Antibody Fv design against a bacterial MarR family transcriptional regulator

The starting design was an antibody Fv whose heavy-chain loops rested on a mostly helical face of the target, a bacterial transcriptional regulator of the MarR family.

Target sequence: MKSSEFKFPIDATIFLIGGKWKCSILCYLFEQPHRTGELRRAMADISQKVLTEQLRELESDGIIERTVYPEVPPRVEYKITDFGLSLEKIITAMCDWGHDNIETVTEARQRRLATTAHLFSE

Starting design: VH: EVQLVESGGGLVQPGRSLRLSCAASGFAFGLINMHWARQVPGKGLEWVSGINWYPRKIEYADSVKGRFAMSRDNAKNSLYLEMNSLRTEDTALYYCAKAFRDPENVDKFIMDVWGQGTTVTVSS VL: DIQMTQSPSSLSASVGDRVTITCRASQSISSYLSWYQQKPGKAPKLLINSASRLQSGVPPWFSGSGSGTDFTLTISSLQPEDFATYYCQQYSSLPYTFGQGTKVEIK

Structure prediction before any mutation:
Amino acid sequence: MKSSEFKFPIDATIFLIGGKWKCSILCYLFEQPHRTGELRRAMADISQKVLTEQLRELESDGIIERTVYPEVPPRVEYKITDFGLSLEKIITAMCDWGHDNIETVTEARQRRLATTAHLFSE
Amino acid sequence: EVQLVESGGGLVQPGRSLRLSCAASGFAFGLINMHWARQVPGKGLEWVSGINWYPRKIEYADSVKGRFAMSRDNAKNSLYLEMNSLRTEDTALYYCAKAFRDPENVDKFIMDVWGQGTTVTVSS
Amino acid sequence: DIQMTQSPSSLSASVGDRVTITCRASQSISSYLSWYQQKPGKAPKLLINSASRLQSGVPPWFSGSGSGTDFTLTISSLQPEDFATYYCQQYSSLPYTFGQGTKVEIK
């Protein structure tokens, strides 16, 4: 029987927290629980729709939990789970690396933008 | 339980240096904003410096800028304040504190848990 | 820098008294104000943030009010454990600044 297993263990990690937004969301939620609007204001580049989709995926994957407090109107918060908290050290290491190498990565991004612009000018 | 334990205080002469440490536990230290504050015994409180994880920033009160250097070691869950060119007016009880984001405005930080402090006395 | 002025600097009160402490900012800080309680030999304890939001575990006889430049901490019925020094602190902008403190003593 052919397996759908992850060939490399890092592929499993990337499946859970890969993409543009999930690690940033988790950085805020490691600190404290947040409502969707708080996260949206903290992450100005993300649309409401995309943020909601990311939060739903993180919830479905067991990384965060959604809690509804019985107030009027109801207060909805997201909070890191124990499983999600197990990612804290690796996300911190990724943030530290990004900080230490931000100039190099910025230059790499600019080179990609220049290449893309060149291809469309032909 | 969140705990903050300061150490490294002592008696020093003006112009000398001291290094304060703050050992942190009970929270995700590497992702939390941390601050130093000080208090002359029986007198008011003064903010000294703060270090942000995101965005990466270190800020100082004007009275200590250029003389004090704040740093952190996330692997050791430790916060540091290197105090150089000490003056008699730097005599105080020094606290470290953690901060959380204001739920109504996540760009504003509230110092919620403070350590018990370490005493620095600068006199000749 | 935003100056915070507390009034009074000290007061004497009896258990059961209503105590009011005021704090004035030199410019608008919206509602970005904290109140701290400090007992002798202890670290400051956060009581209130956002001018009026009580921290978990703070007794219900504490309340805070105000916005802009004028703020009030009220202890509606002073208890024996409430004799302490109280500080306001603005967190609207760096540098964070504190009031000079209000010492509440036994009459």
């Amino acid at each position: 029987m052919k397996s759908s297993e992850f060939k490399f263990p890092i592929d499993a990690t990337i499946f859970l927290i890969g993409g543009k937004w999930k690690c940033s969301i988790l950085c805020y939620l490691f600190e404290q629980p947040h409502r969707t609007g708080e996260l949206r204001r903290a992450m100005a580049d993300i649309s409401q729709k995309v943020l909601t989709e990311q939060l739903r995926e993180l919830e479905s994957d067991g990384i965060i939990e959604r809690t509804v407090y019985p107030e009027v109107p109801p207060r909805v918060e997201y909070k890191i789970t124990d499983f999600g908290l197990s990612l804290e050290k690796i996300i911190t290491a990724m943030c530290d690396w990004g900080h230490d190498n931000i100039e190099t990565v910025t230059e790499a991004r600019q080179r990609r933008l220049a290449t893309t612009a060149h291809l469309f000018s032909e | 339980e969140v705990q903050l334990v300061e150490s490294g205080g002592g008696l020093v002469q003006p112009g000398r240096s001291l290094r304060l440490s703050c050992a942190a536990s009970g929270f995700a230290f590497g992702l939390i904003n941390m601050h130093w504050a000080r208090q002359v015994p029986g007198k008011g409180l003064e903010w000294v410096s703060g270090i942000n994880w995101y965005p990466r920033k270190i800020e100082y009160a004007d009275s200590v800028k250029g003389r004090f250097a704040m740093s952190r070691d996330n692997a050791k869950n430790s916060l540091y304040l290197e105090m150089n060119s000490l003056r008699t007016e730097d005599t105080a009880l020094y606290y470290c504190a953690k901060a959380f984001r204001d739920p109504e405005n996540v760009d504003k930080f509230i110092m919620d848990v403070w350590g018990q402090g370490t005493t620095v006395t600068v006199s000749s | 820098d935003i100056q915070m002025t507390q009034s009074p600097s000290s007061l004497s009160a009896s258990v059961g008294d209503r105590v009011t402490i005021t704090c004035r900012a030199s410019q608008s800080i919206s509602s970005y104000l904290s109140w701290y309680q400090q007992k002798p030999g202890k670290a400051p304890k956060l009581l209130i943030n956002s001018a009026s939001r009580l921290q978990s575990g703070v007794p219900p006889w504490f309340s805070g009010s105000g916005s802009g430049t004028d703020f009030t901490l009220t202890i509606s019925s002073l208890q024996p454990e409430d004799f302490a020094t109280y500080y306001c602190q603005q967190y609207s902008s760096l540098p964070y600044t504190f009031g000079q403190g209000t010492k509440v003593e036994i009459k």

Residues are numbered sequentially along each chain, without an antibody numbering scheme. All structures here were computed, and every effect on binding is a prediction drawn from them, not a measurement.

In CDR-H1, heavy-chain L31 and I32 lay against target F30 and E31, respectively. In CDR-H2, heavy-chain W53 met target C27, heavy-chain Y54 met target Y28, and heavy-chain R56 formed a salt bridge with target D96 while leaning on target H99. In CDR-H3, heavy-chain R101 lay across target Y28 and E31, with a salt bridge to E31 and a backbone hydrogen bond to target Q32. Heavy-chain V106 rested on target E38 and A42. Each variant was made from, and compared with, the best design so far, called the template.

1. Three heavy-chain edits in CDR-H3, F to V at position 100, R to Q at position 101 and E to I at position 104, gave a variant that was predicted to bind worse. It could not be placed on the target with confidence, so its contacts were unknown. Heavy-chain F100 had only grazed target Q32, and heavy-chain E104 had only grazed target R41. The likeliest cost was therefore at heavy-chain position 101, since glutamine can form hydrogen bonds but has no charge to pair with target E31.

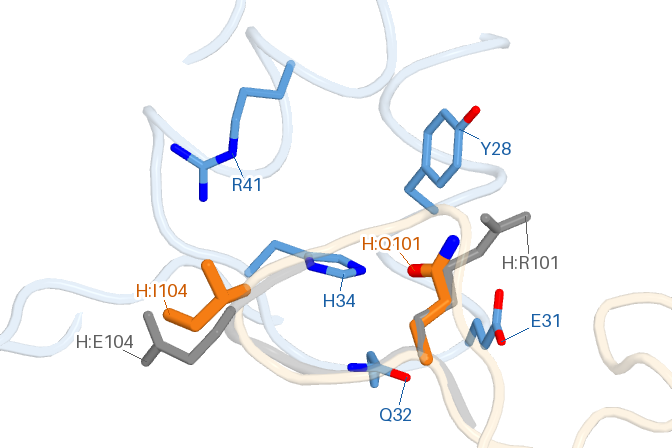
Heavy-chain R to Q at position 101 and E to I at position 104, overlaid on the template's pose near target Y28, E31, Q32 and R41, with old side chains gray, new ones orange and target residues blue. Dashes in these pictures mark polar contacts in a single prediction; the text follows the consensus of the predictions, so the two can differ.

2. With heavy-chain Y to I at position 54, A to I at position 99 and R to F at position 101, the variant came out behind in the prediction. Again no reliable pose emerged. Phenylalanine might have stacked on target Y28, but it could not replace the salt bridge to target E31. The ring of heavy-chain Y54, which had also met target Y28, went at the same time, and heavy-chain A99 had made no lasting contact. The loss could not be assigned to one edit.

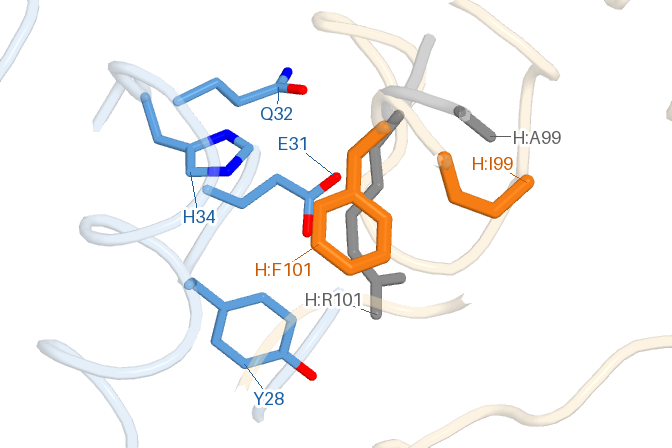
Heavy-chain R to F at position 101 and A to I at position 99, with target Y28, E31, Q32 and H34.

3. Predicted binding was weaker after heavy-chain R to D at position 56, R to P at position 101 and V to D at position 106. The variant's placement was uncertain, but the old contacts suggested a charge mismatch. The arginines that had paired with target D96 and E31 were gone, and the new aspartates occupied positions that had faced acidic target D96 and E38. Proline may also have constrained the CDR-H3 backbone.

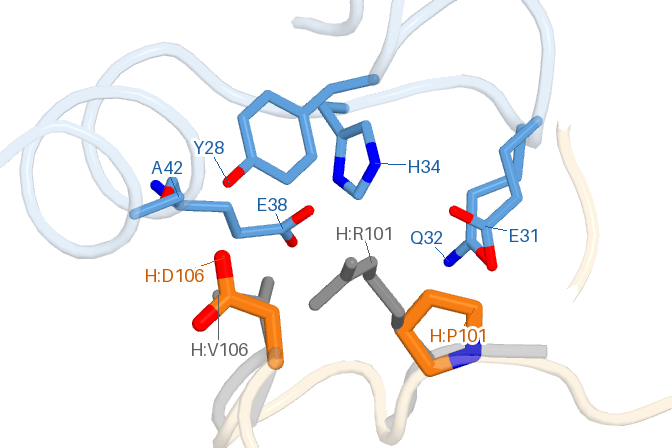
Heavy-chain R to P at position 101 and V to D at position 106, overlaid on the template's pose beside target Y28, E31, E38 and A42.

4. The variant with heavy-chain N to E at position 52, F to R at position 100 and V to N at position 106 scored above the template in predicted binding. Where phenylalanine had hardly reached target Q32, heavy-chain R100 lay against target E31 and Q32 and hydrogen-bonded to Q32. A long, positive side chain plausibly suited this polar, acidic patch. Heavy-chain N106 kept the contact with target A42 but left target E38, and heavy-chain position 52 stayed off the target. The pose also shifted, bringing heavy-chain A28 onto target F30, heavy-chain Y54 onto target H99, and heavy-chain R56 into a salt bridge with target D100. The gain may have owed as much to that shift as to any one side chain. All three edits were carried into the new template.

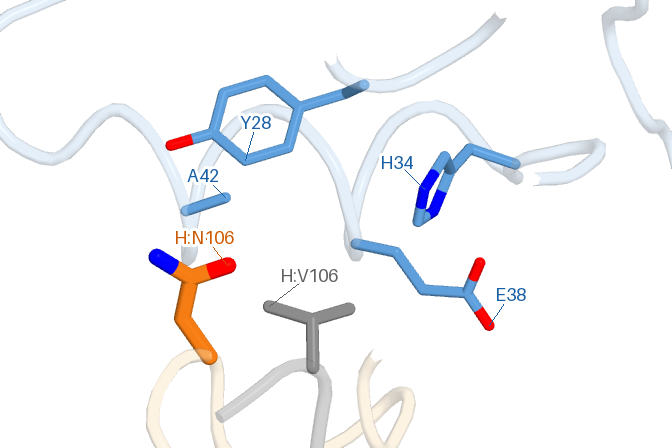
Heavy-chain V to N at position 106, with target Y28, H34, E38 and A42.

5. Heavy-chain Y to V at position 54 and N to Q at position 106, together with light-chain R to S at position 53, were predicted to weaken binding. The short valine only brushed target H99, where tyrosine had packed. Heavy-chain Q106 still met target A42, and the light-chain position made no steady contact either way. Elsewhere, heavy-chain R56 lost its salt bridge to target D100, heavy-chain R100 its hydrogen bond to target Q32, and heavy-chain P103 its backbone hydrogen bond to target R41. Heavy-chain E104 also came close to the like-charged target E38. New packing of heavy-chain W53 on target C27 and heavy-chain N74 on target T92 apparently did not compensate.

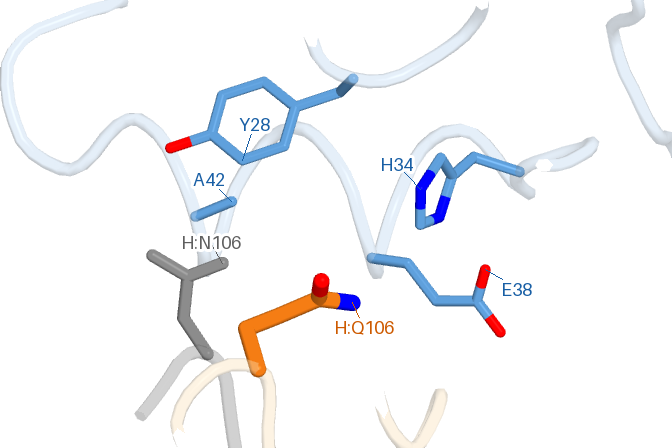
Heavy-chain N to Q at position 106, with target Y28, H34, E38 and A42.

6. The heavy-chain edits R to S at position 100, P to D at position 103 and F to L at position 109 put the variant far behind in the prediction. It had no dependable pose. Serine was probably too short to reproduce the arginine's contacts with target E31 and Q32. Aspartate added negative charge near target E38, at a position whose backbone had bonded to target R41. Heavy-chain F109 had made only glancing contact with target E31.

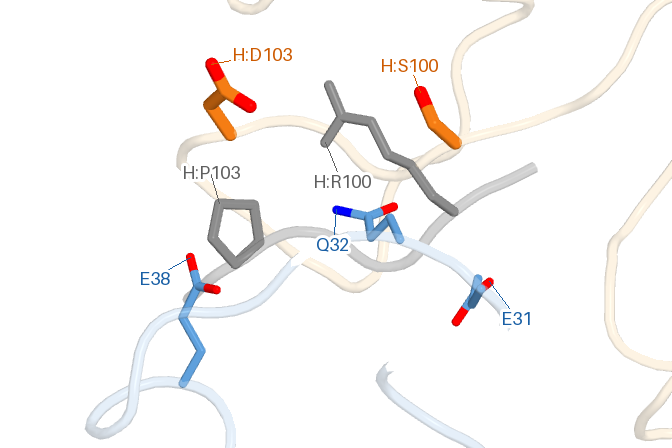
Heavy-chain R to S at position 100 and P to D at position 103, with target E31, Q32 and E38.

7. After heavy-chain K to E at position 57, P to L at position 103 and K to L at position 108, predicted binding was much stronger. Heavy-chain L103 kept the backbone hydrogen bond to target R41 and added packing against target Q32, H34 and E38. Leucine reaches farther than proline and can cover the nonpolar parts of such polar side chains. Heavy-chain positions 57 and 108 had no steady target contact before or after, which made L103 the most visible explanation, though it was not tested alone. The gain came despite heavy-chain E104 moving close to target E38. This variant became the template, with all three edits retained.

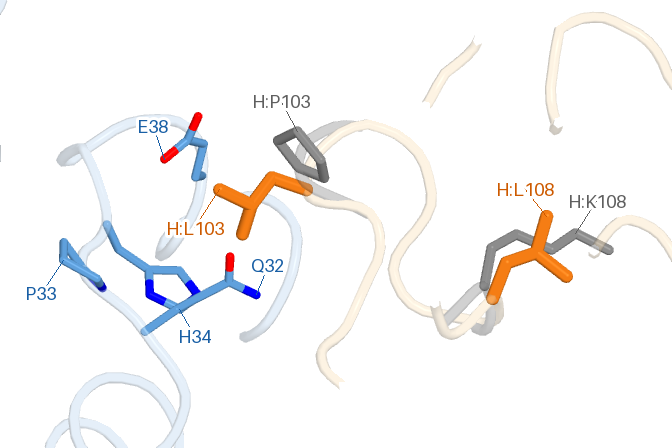
Heavy-chain P to L at position 103 and K to L at position 108, with target Q32, P33, H34 and E38.

8. Heavy-chain E to N at position 52 and N to D at position 105, with light-chain S to N at position 92, left predicted binding about the same. None of these positions held a steady target contact in either design. Restoring the original asparagine at no evident cost hinted that heavy-chain E52 mattered little at this stage. The template was kept.

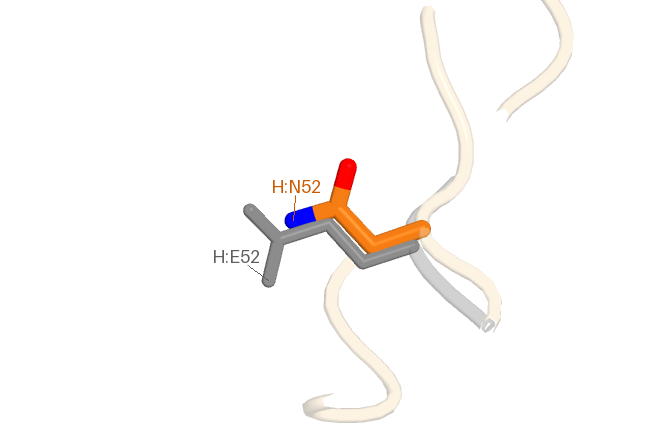
Heavy-chain E to N at position 52, with no target residue near enough to be drawn.

9. The variant carrying heavy-chain A to L at position 28, Y to Q at position 54 and F to L at position 109 was predicted to bind much worse. Heavy-chain L28 met target F30 and E88 just as alanine had, so its extra bulk found no new partner. Heavy-chain Q54 lost the contact with target H99, consistent with that histidine favoring an aromatic neighbor. Heavy-chain L109 no longer reached target E31, and the backbone hydrogen bond from heavy-chain L103 to target R41 disappeared.

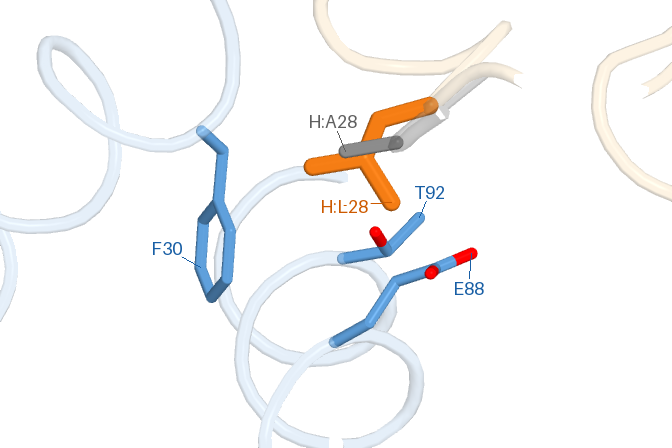
Heavy-chain A to L at position 28, with target F30, E88 and T92.

10. Heavy-chain G to L at position 30, L to Y at position 103 and F to Y at position 109 yielded a variant that scored far below the template in predicted binding. No trustworthy pose was found. Each edit added bulk near the target: heavy-chain G30 had skimmed target T92, heavy-chain F109 had skimmed target E31, and heavy-chain L103 had fitted against target Q32, H34 and E38. Crowding was a plausible cause, but the contacts could not confirm it.

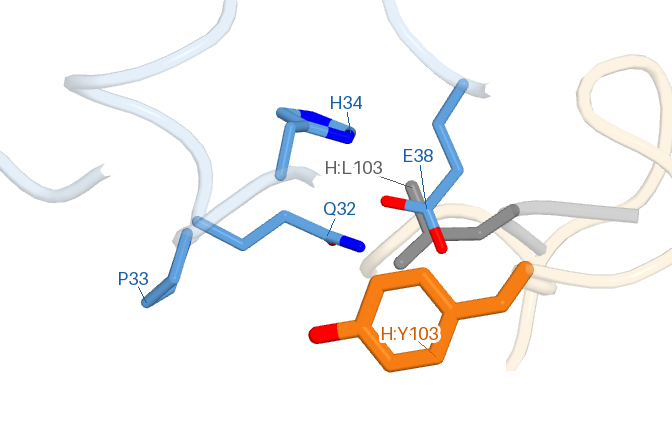
Heavy-chain L to Y at position 103, with target Q32, P33, H34 and E38.

11. With heavy-chain A to L at position 99, L to P at position 103 and N to I at position 106, predicted binding was far weaker. Proline kept the backbone bond to target R41 but gave up the packing on target Q32, H34 and E38, supporting the earlier reading of leucine's role. Heavy-chain I106 met target Y28 and A42, but lacked the hydrogen bond that asparagine made to the backbone of target R41 in the template. Target E31 lost its light contact with heavy-chain position 99, its packing with heavy-chain R100 and its backbone hydrogen bond with heavy-chain R101. Relief of the like-charge approach between heavy-chain E104 and target E38 did not offset these losses.

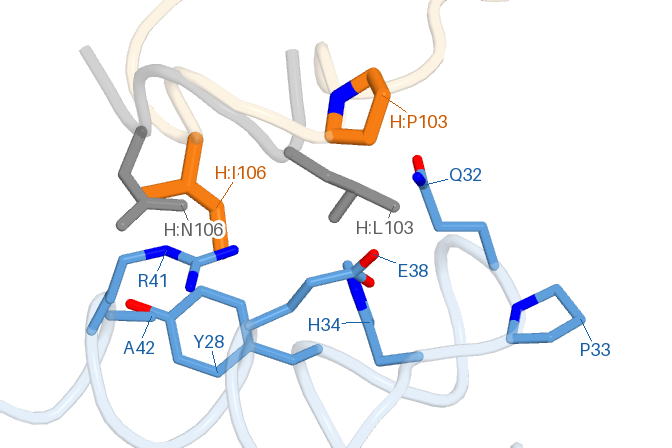
Heavy-chain L to P at position 103 and N to I at position 106, with target Y28, Q32, H34, E38, R41 and A42.

12. The heavy-chain edits L to V at position 31, W to L at position 53 and R to L at position 101 left the variant a long way behind in the prediction. Its position on the target was unresolved. In the template, heavy-chain L31 had covered target C27, F30 and C95, and heavy-chain W53 had also rested on target C95. Smaller side chains probably left this hydrophobic patch underfilled, while leucine at heavy-chain position 101 could form no salt bridge with target E31.

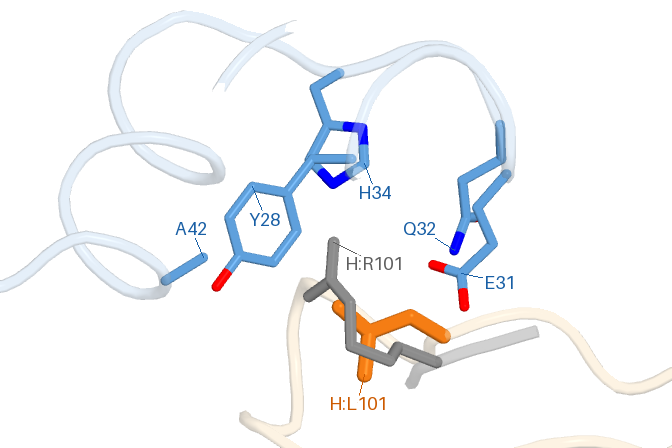
Heavy-chain R to L at position 101, overlaid on the template's pose beside target Y28, E31 and Q32.

13. Following heavy-chain W to I at position 53, Y to S at position 54 and L to I at position 103, the variant was predicted to bind far worse. Without their rings, the two CDR-H2 residues lost hold of target C95 and H99. Heavy-chain I103 still lay against target Q32, H34 and E38, but the backbone hydrogen bond to target R41 was gone, perhaps because branching near the backbone altered the loop. Heavy-chain L31 gained contact with target I91, which was evidently not enough.

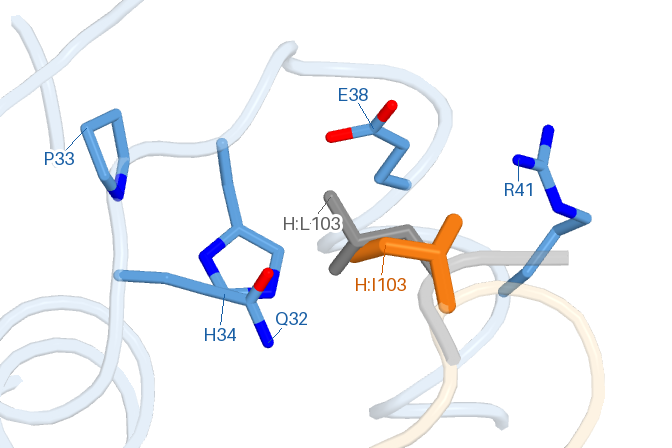
Heavy-chain L to I at position 103, with target Q32, P33, H34, E38 and R41.

14. Heavy-chain G to K at position 30, L to T at position 31 and E to D at position 104 made predicted binding much weaker. No pose could be assigned with confidence. Threonine was a small, polar substitute for the leucine on target C27, F30 and C95, and lysine may not have fitted where glycine approached target T92. Aspartate kept the charge that lay near target E38, but may have been too short for the salt bridge that heavy-chain E104 had made with target R41.

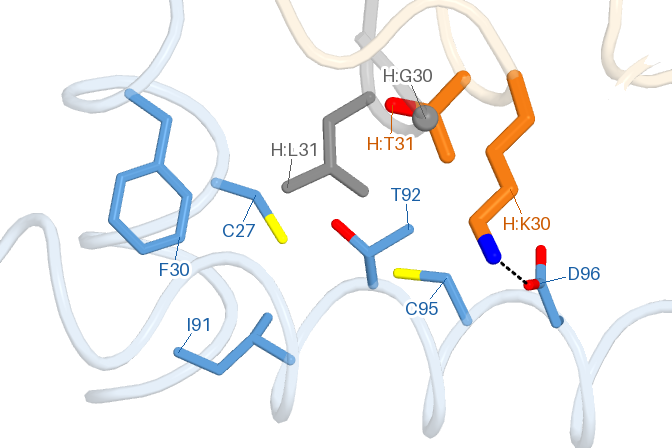
Heavy-chain L to T at position 31 and G to K at position 30, with target C27, F30, T92 and C95.

The best design overall was variant 7, which was predicted to bind far better than the start, with a moderately confident interface. It carried heavy-chain E52, R100 and N106 from variant 4, plus heavy-chain E57, L103 and L108. The light chain was unchanged.

Final design: VH: EVQLVESGGGLVQPGRSLRLSCAASGFAFGLINMHWARQVPGKGLEWVSGIEWYPREIEYADSVKGRFAMSRDNAKNSLYLEMNSLRTEDTALYYCAKARRDLENNDLFIMDVWGQGTTVTVSS VL: DIQMTQSPSSLSASVGDRVTITCRASQSISSYLSWYQQKPGKAPKLLINSASRLQSGVPPWFSGSGSGTDFTLTISSLQPEDFATYYCQQYSSLPYTFGQGTKVEIK

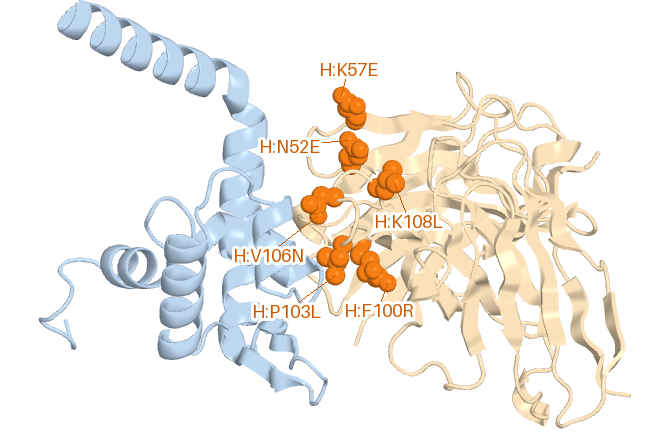
The whole final complex, with the target pale blue, the binder pale orange and side chains that differ from the start as orange spheres.

Because edits always came in groups, the preferences of this target were inferences. The predictions favored arginines facing its acidic residues: heavy-chain R101 and R100 at target E31 and Q32, and heavy-chain R56 at target D96 and D100. They favored leucine at heavy-chain position 31 over target C27, F30 and C95, and aromatic rings at heavy-chain positions 53 and 54 against target C95 and H99. Around target R41, they favored heavy-chain L103 for packing with an intact backbone bond, heavy-chain N106 for hydrogen bonding, and heavy-chain E104 for a salt bridge, despite nearby target E38. Framework heavy-chain N74 and N77 added hydrogen bonds to target D96 and K89. The changes to avoid, by these predictions, were removing the interface arginines, adding acids opposite acidic target residues, shrinking the hydrophobic and aromatic contact residues, and replacing heavy-chain G30 or F109, which were altered only in variants predicted to bind much worse.